The binder covers a patch on a PemK-like protein from Oscillospiraceae where a helix near the end of the chain lies beside several strands and loops. This surface mixes aromatic and aliphatic side chains with charged ones. The binder is a nanobody that reaches it through three loops, CDR1, CDR2 and CDR3.

Target sequence: MKIWEIWFAKFPFEEDPSIEKERPVIILNVDPLEVLSVKVTSHKIRNEDEYDIAIEHWQEAGLRKPSVARISKAMFLDNNKFEYKIGTLHDDDKVSIFTKYKEYIERNN

Starting nanobody: QVQLQESGGGLVQAGGSLRLSCTYSGQTRRIVFLGWFRQAPGKERETVATIFTLDGSTQYADAVKGRFTISRDNAKDTVYLEMNSLKPEDTAVYYCASLRLVGAGKYEDNWGQGTQVTVSS

The predicted pose of the binder on its target:
Amino acid sequence: MKIWEIWFAKFPFEEDPSIEKERPVIILNVDPLEVLSVKVTSHKIRNEDEYDIAIEHWQEAGLRKPSVARISKAMFLDNNKFEYKIGTLHDDDKVSIFTKYKEYIERNN
Amino acid sequence: QVQLQESGGGLVQAGGSLRLSCTYSGQTRRIVFLGWFRQAPGKERETVATIFTLDGSTQYADAVKGRFTISRDNAKDTVYLEMNSLKPEDTAVYYCASLRLVGAGKYEDNWGQGTQVTVSS
Repeated sequence: MKIWEIWFAKFPFEEDPSIEKERPVIILNVDPLEVLSVKVTSHKIRNEDEYDIAIEHWQEAGLRKPSVARISKAMFLDNNKFEYKIGTLHDDDKVSIFTKYKEYIERNN
Repeated sequence: QVQLQESGGGLVQAGGSLRLSCTYSGQTRRIVFLGWFRQAPGKERETVATIFTLDGSTQYADAVKGRFTISRDNAKDTVYLEMNSLKPEDTAVYYCASLRLVGAGKYEDNWGQGTQVTVSS
């Protein structure tokens, strides 16, 4: 696993965090034991949450549908939660997503 | 939980310099953000300088830009605030704080006890 890769992984369910669902996630940091991951969703891009950000180059990144990075749902996941690599973010999406993540952290804390 | 301990505060003349240190310990994995904050008597606590642990990028309050520098030593679990060209307006209790990502979008902040900085004219 490397930073900026997209993997299929077990991630907490939004409605009930005690339940996990397999979904695409973006890797933002890799530690020997844990991986900082941002949730990816393929629902229509109409969210009023200013920290949802469209993955503009989703097809080149290996995603099958127009997809959104949900910055508000970042989490450290254990290495055993990751199943397989989908692809890697386009360079333009790397910049926009990381910038939004830092803004989210600073504003909401 | 993260424990933070500030040091390096004291009395200094205007135009002088100080270096604050903050050692953090405990559950220091998953810290995404570290910072220095200050509170002068009768005022609200304000952000001074912050460092994002993932890429080392920094932000500064306008009042301290060009005079203060935040830095981090990962090997020593220590964050620093180098303060130069100090002004009486910089007089405050300075706090070190950490932000740790503990769940899906869930963050926990931890604060030190503070160190007094007094700048005399």

All structures and outcomes here come from computed predictions of the interface, not from measurements. Residues are numbered sequentially along each chain, not by an antibody scheme. Each trial makes swaps in the parent sequence, the best nanobody so far, which changes only where stated.

## Trial 1: Position 32

Val32→Phe in CDR1 is predicted to destabilize the complex severely. The small valine rests against Ile105 on the target helix, whereas the phenylalanine variant has no reliably modelled binding position. The ring may be too large for the available space.

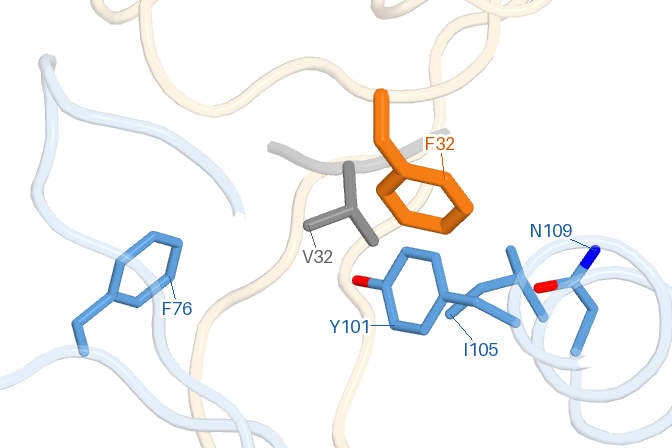
Val32→Phe near target Phe76 and Ile105, with the old side chain gray, the new one orange and target residues blue. Here and below, any dashes link polar atoms that lie close in one sampled model; the discussion ignores those that don't recur across predictions.

## Trial 2: Positions 33, 52 and 55

Together, Phe33→Lys, Phe52→Tyr and Asp55→Ser are predicted to weaken binding. In the parent, both phenylalanines lie on the target helix, and Asp55 forms a salt bridge with target Lys102. Losing nonpolar surface and a charge pair could matter, but the variant's placement is too uncertain to assign a cause.

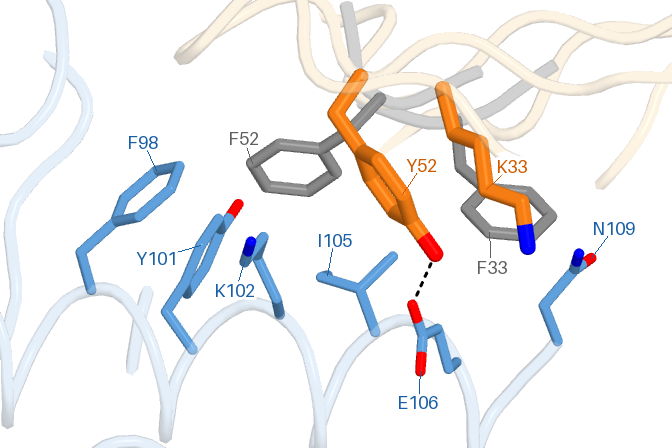
Phe52→Tyr and Phe33→Lys beside target Phe98, Lys102, Ile105 and Glu106.

## Trial 3: Positions 30 and 32

The CDR1 swaps Arg30→Thr and Val32→Met are expected to hurt. Arg30 pairs with target Glu34 and leans on target Phe76. Threonine cannot supply that charge, and methionine needs more room than valine beside target Ile105. Either could contribute, although the new contacts cannot be modelled with confidence.

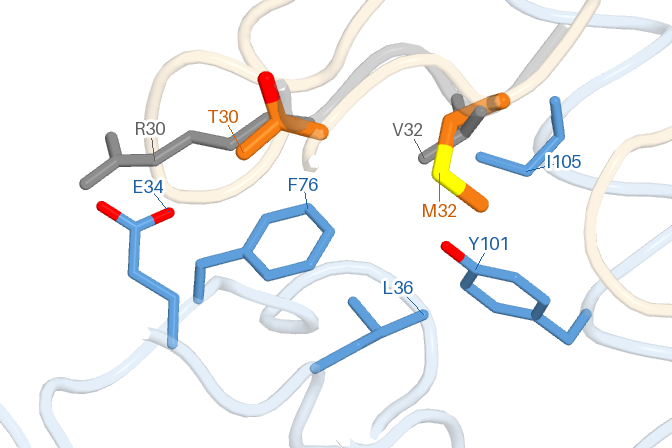
Val32→Met and Arg30→Thr with target Glu34, Phe76 and Ile105.

## Trial 4: Position 107

Tyr107→Lys in CDR3 is predicted to strengthen binding greatly. The tyrosine hydrogen-bonds to target Tyr101 and lies against target Tyr104 and Ile105. Lysine still touches Tyr104 and now hydrogen-bonds to its backbone. Carbonyls near the end of a helix often lack partners, so a flexible, positively charged donor plausibly suits this spot.

Nearby contacts also shift. Binder Val32 gains target Phe76 and binder Ala104 gains target Phe11, while binder Gly105 loses its backbone bond to target Ala74. This variant becomes the parent sequence.

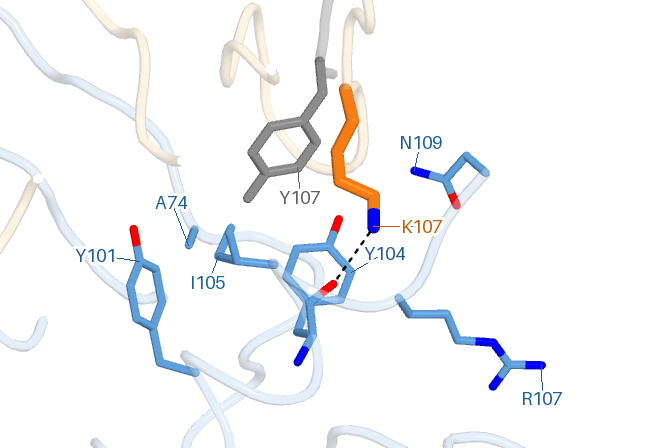
Tyr107→Lys among target Tyr101, Tyr104, Ile105 and Arg107.

## Trial 5: Positions 30, 99 and 103

For Arg30→Lys, Leu99→Tyr and Gly103→Tyr, the predicted effect is strongly negative. Lysine keeps the charge facing target Glu34 but has less reach. The tyrosines add bulk to CDR3, where Leu99 meets target Ile105 and Gly103 grazes target Ala74 and Met75. Crowding is possible, but no dependable arrangement emerges to show it.

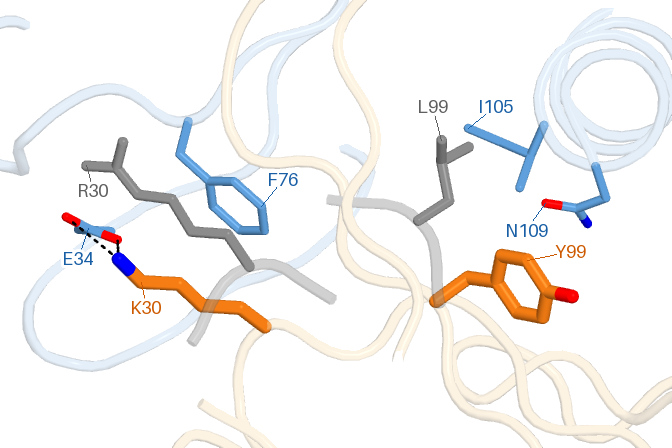
Arg30→Lys and Leu99→Tyr near target Glu34, Phe76 and Ile105.

## Trial 6: Positions 54, 101 and 103

Combining Leu54→Phe, Leu101→Phe and Gly103→Asp is expected to hurt badly. Both leucines occupy largely nonpolar sites, Leu54 by target Leu28 and Phe98, and Leu101 by target Ala74, Phe76 and Ile105. Rigid rings may fit these sites poorly, and aspartate reduces the loop's freedom. With the variant's position unresolved, these remain inferences.

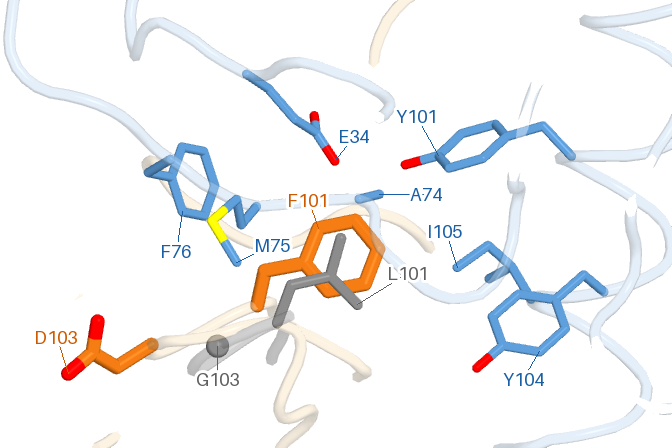
Leu101→Phe and Gly103→Asp with target Ala74, Met75, Phe76 and Ile105.

## Trial 7: Position 57

Ser57→Arg in CDR2 is predicted to destabilize the complex. Serine accepts a hydrogen bond from target Lys102, while arginine brings a positive charge close to that lysine. A favorable contact probably becomes a repulsive one.

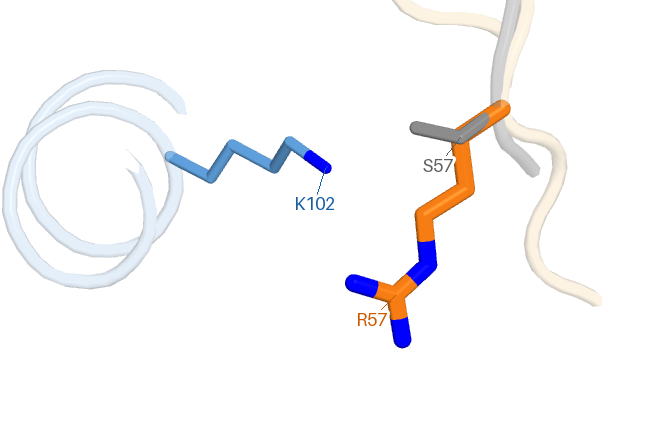
Ser57→Arg next to target Lys102.

## Trial 8: Positions 59 and 107

The predicted effect of Gln59→Glu with Lys107→Leu is negative. Gln59 only brushes target Glu106, but glutamate puts a like charge beside it. Leu107 touches target Ile105 and Asn108, yet cannot keep lysine's hydrogen bond to the target backbone. The salt bridge from binder Asp55 to target Lys102 also disappears, and new CDR2 packing apparently fails to compensate.

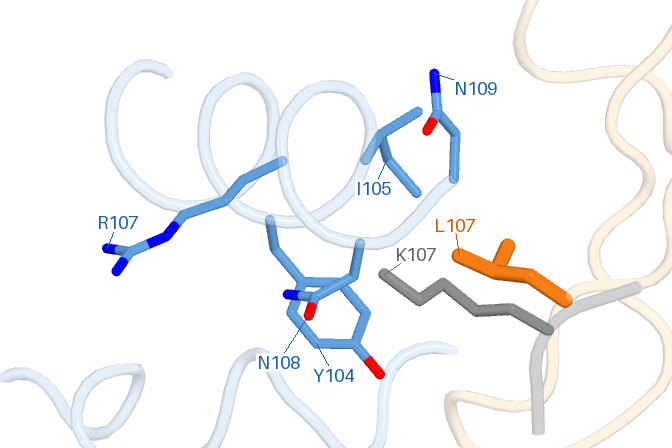
Lys107→Leu beside target Tyr104, Ile105 and Asn108.

## Trial 9: Position 54

On its own, Leu54→Phe is predicted to weaken binding. The ring keeps contact with target Asn29 and Phe98 and adds Tyr101 and Lys102, but loses Leu28. Touching more residues need not mean fitting better, and this site seems to prefer a smaller aliphatic shape.

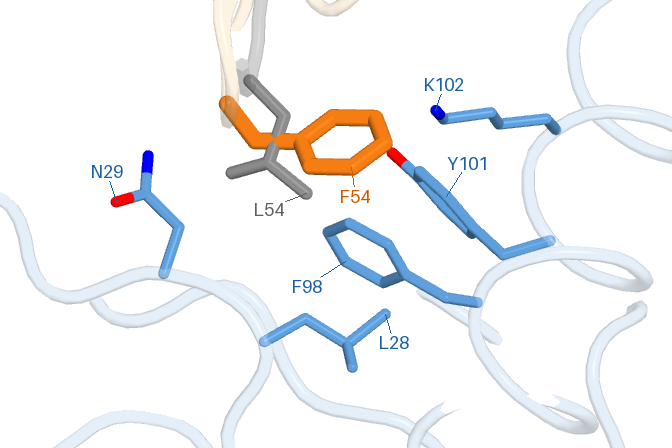
Leu54→Phe among target Leu28, Asn29, Phe98, Tyr101 and Lys102.

## Trial 10: Position 30

Arg30→Val is expected to hurt. Valine preserves the contact with target Phe76 but gives up the salt bridge to target Glu34. Because this swap comes alone, it suggests that nonpolar contact is not enough here and that the charge pair matters.

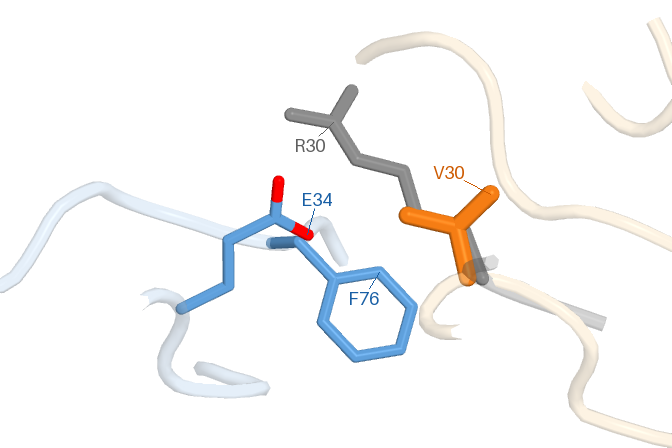
Arg30→Val facing target Glu34 and Phe76.

## Trial 11: Position 29

Arg29→His is predicted to leave binding essentially unchanged. Arg29 also forms a salt bridge with target Glu34, which histidine hardly reaches. That bridge appears dispensable, perhaps because binder Arg30 already pairs with the same carboxylate. The parent sequence keeps Arg29.

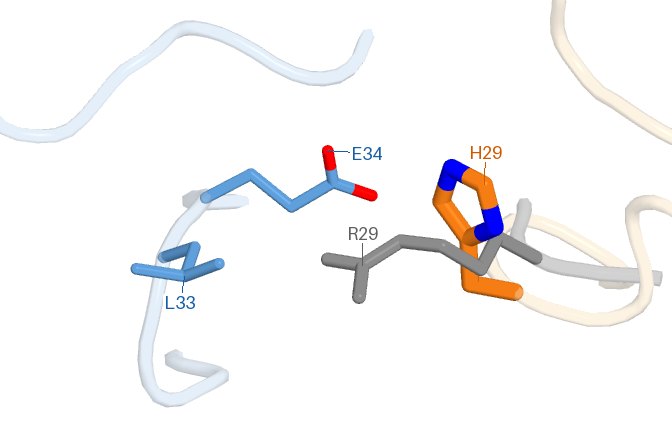
Arg29→His near target Leu33 and Glu34.

## Trial 12: Positions 52, 103 and 104

Phe52→Leu, Gly103→Arg and Ala104→Pro are jointly predicted to stabilize the complex. Leu52 stays against target Lys102 and Glu106, and Arg103 reaches target Pro17. Where alanine meets only target Phe11, proline also meets Pro12, Glu14, Lys73 and Met75.

Proline's ring offers nonpolar surface and restricts the backbone, which may hold CDR3 in a suitable shape, although this trial cannot divide the credit. All three swaps enter the parent sequence.

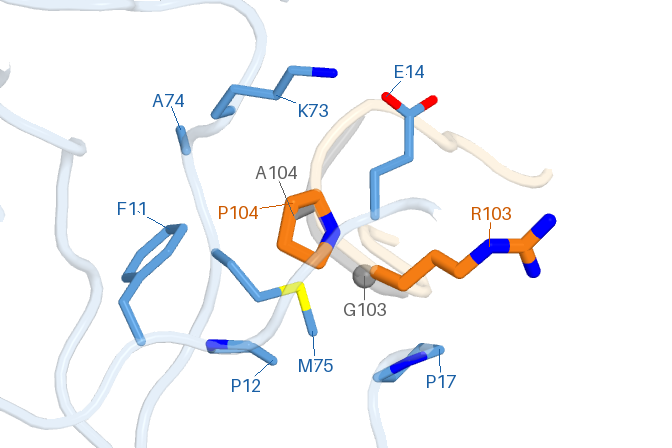
Ala104→Pro and Gly103→Arg with target Phe11, Pro12, Pro17 and Met75.

## Trial 13: Position 104

The reversal Pro104→Ala is predicted to weaken binding. Alanine retains target Phe11, Lys73 and Met75 but loses Pro12 and Glu14. Binder Arg30 and Leu101 also slip off target Met75, and binder Arg103 leaves target Pro17. This isolates a contribution from proline and suggests that it helps position its neighbors.

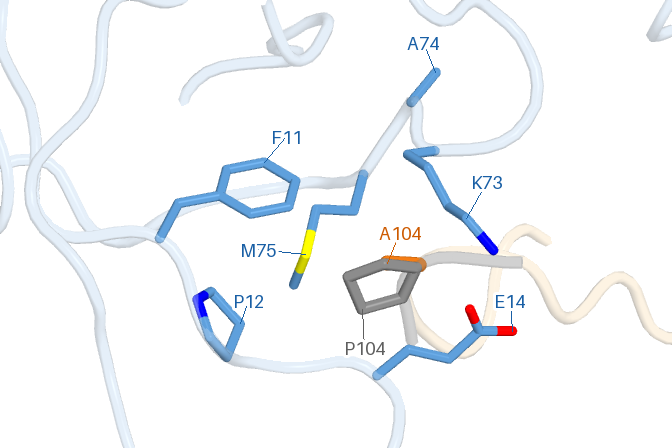
Pro104→Ala against target Phe11, Pro12, Glu14, Lys73 and Met75.

## Trial 14: Position 54

Leu54→Ile is expected to help. Both isomers touch target Phe98 and Tyr101, but isoleucine trades the target's polar Asn29 for nonpolar Leu28. Branching closer to the backbone seems to improve the fit without the bulk of phenylalanine. Although binder Leu101 loses target Ala74, Ile54 is carried forward.

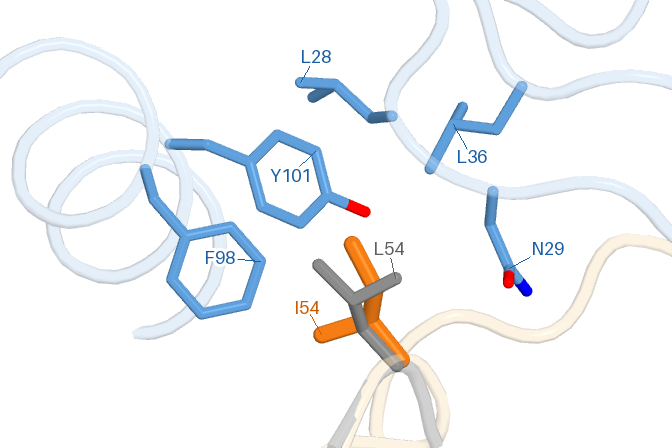
Leu54→Ile among target Leu28, Asn29, Phe98 and Tyr101.

## Trial 15: Positions 30, 102 and 105

Arg30→Leu, Val102→Gln and Gly105→Asn are predicted to destabilize the complex sharply. Leu30 keeps target Phe76 but loses Met75 and the Glu34 salt bridge, and Gln102 finds no lasting partner. Asn105 preserves the backbone bond to target Ser72 and adds a hydrogen bond to target Glu14, while binder Leu52, Leu101 and Arg103 lose packing. The missing bridge is a likely contributor, as in trial 10.

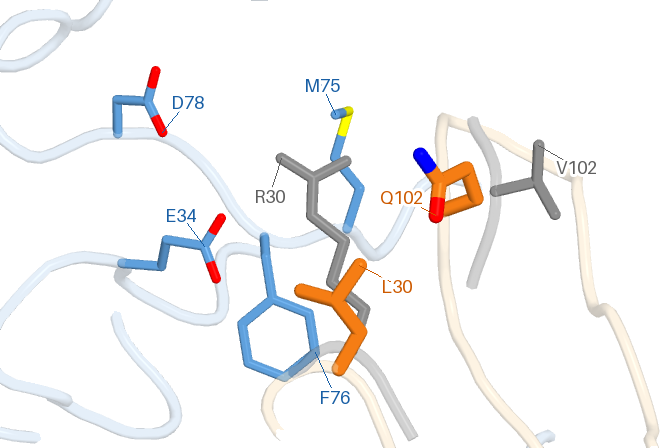
Arg30→Leu and Val102→Gln near target Glu34, Met75 and Phe76.

## Trial 16: Positions 33 and 105

With Phe33→His and Gly105→Ser, the predicted effect is negative. Histidine holds on to target Ile105 but not Glu106, and serine adds a hydrogen bond to the backbone of target Ser72. Elsewhere, binder Arg29 loses target Leu33 and Glu34. Reduced helix coverage may outweigh the new bond, but the contacts do not settle the cause.

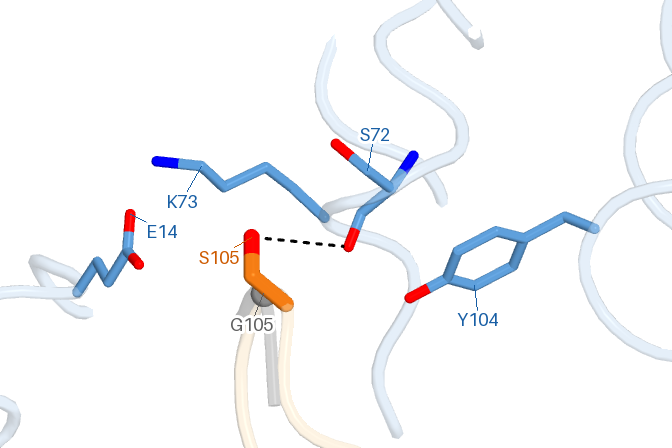
Gly105→Ser beside target Glu14, Ser72 and Lys73.

## Trial 17: Positions 104 and 107

Pairing Pro104→Ala with Lys107→Phe is expected to hurt. Alanine loses target Phe11 and Pro12. Phenylalanine spreads over target Tyr104, Ile105 and Asn108, but its ring cannot hydrogen-bond to the helix backbone. Both losses agree with trials 4 and 13, though their shares here are unknown.

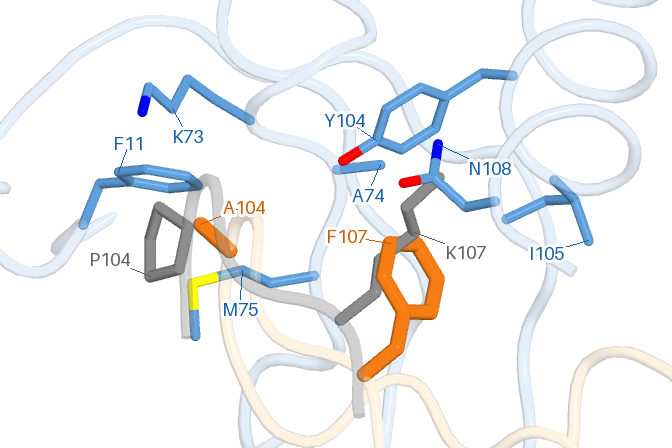
Pro104→Ala and Lys107→Phe with target Phe11, Met75, Tyr104 and Asn108.

## Trial 18: Positions 33 and 99

Phe33→Arg and Leu99→Arg together are predicted to strengthen binding. Phe33 rests on target Ile105 and Glu106, whereas Arg33 forms a salt bridge with Glu106 and hydrogen-bonds to its backbone. Leu99 scarcely reaches target Ile105, whereas Arg99 bonds to the backbones of target Ile105 and Arg107.

Like binder Lys107, the arginines probably suit the exposed carbonyls and partial negative charge at the helix end. Neither is tested alone, and lysine at position 33 belongs to an unfavorable combination in trial 2, so positive charge is no guarantee. Both swaps are kept.

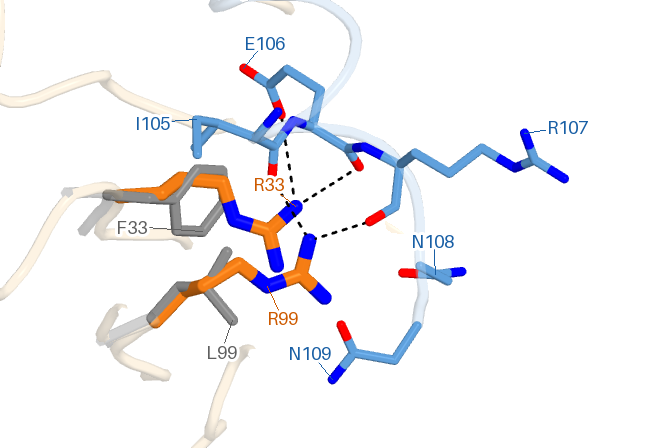
Phe33→Arg and Leu99→Arg around target Ile105, Glu106 and Arg107.

## What the target wants from a binder

Trial 18 gives the best design overall, with a confidently modelled interface and a large predicted gain in binding over the start. It carries Phe33→Arg, Phe52→Leu, Leu54→Ile, Leu99→Arg, Gly103→Arg, Ala104→Pro and Tyr107→Lys.

Final nanobody: QVQLQESGGGLVQAGGSLRLSCTYSGQTRRIVRLGWFRQAPGKERETVATILTIDGSTQYADAVKGRFTISRDNAKDTVYLEMNSLKPEDTAVYYCASRRLVRPGKKEDNWGQGTQVTVSS

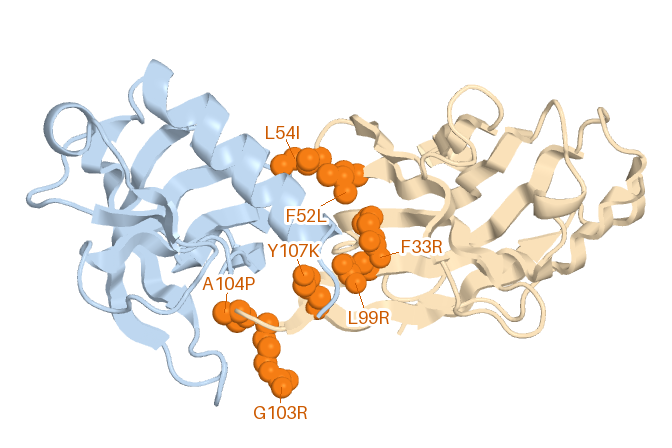
The final complex, with the target pale blue, the binder pale orange and side chains that differ from the start as orange spheres.

The predictions favor long, positively charged hydrogen-bond donors around the end of the target helix: lysine at binder position 107 and, as a pair, arginines at 33 and 99. They also favor arginine at 30, which spans target Glu34 and Phe76, while position 29 tolerates histidine.

Nonpolar sites appear to suit compact side chains, with binder Ile54 against target Leu28, Phe98 and Tyr101, binder Val32 between target Phe76 and Ile105, and binder Pro104 against target Phe11 and Met75. Binder Leu101 on target Phe76 and binder Asp55 opposite target Lys102 remain in the interface, though neither is tested alone.

The predictions disfavor phenylalanine at binder positions 32 and 54, like charges beside target Lys102 or Glu106, and nonpolar replacements that give up the polar contacts of binder Arg30 or Lys107.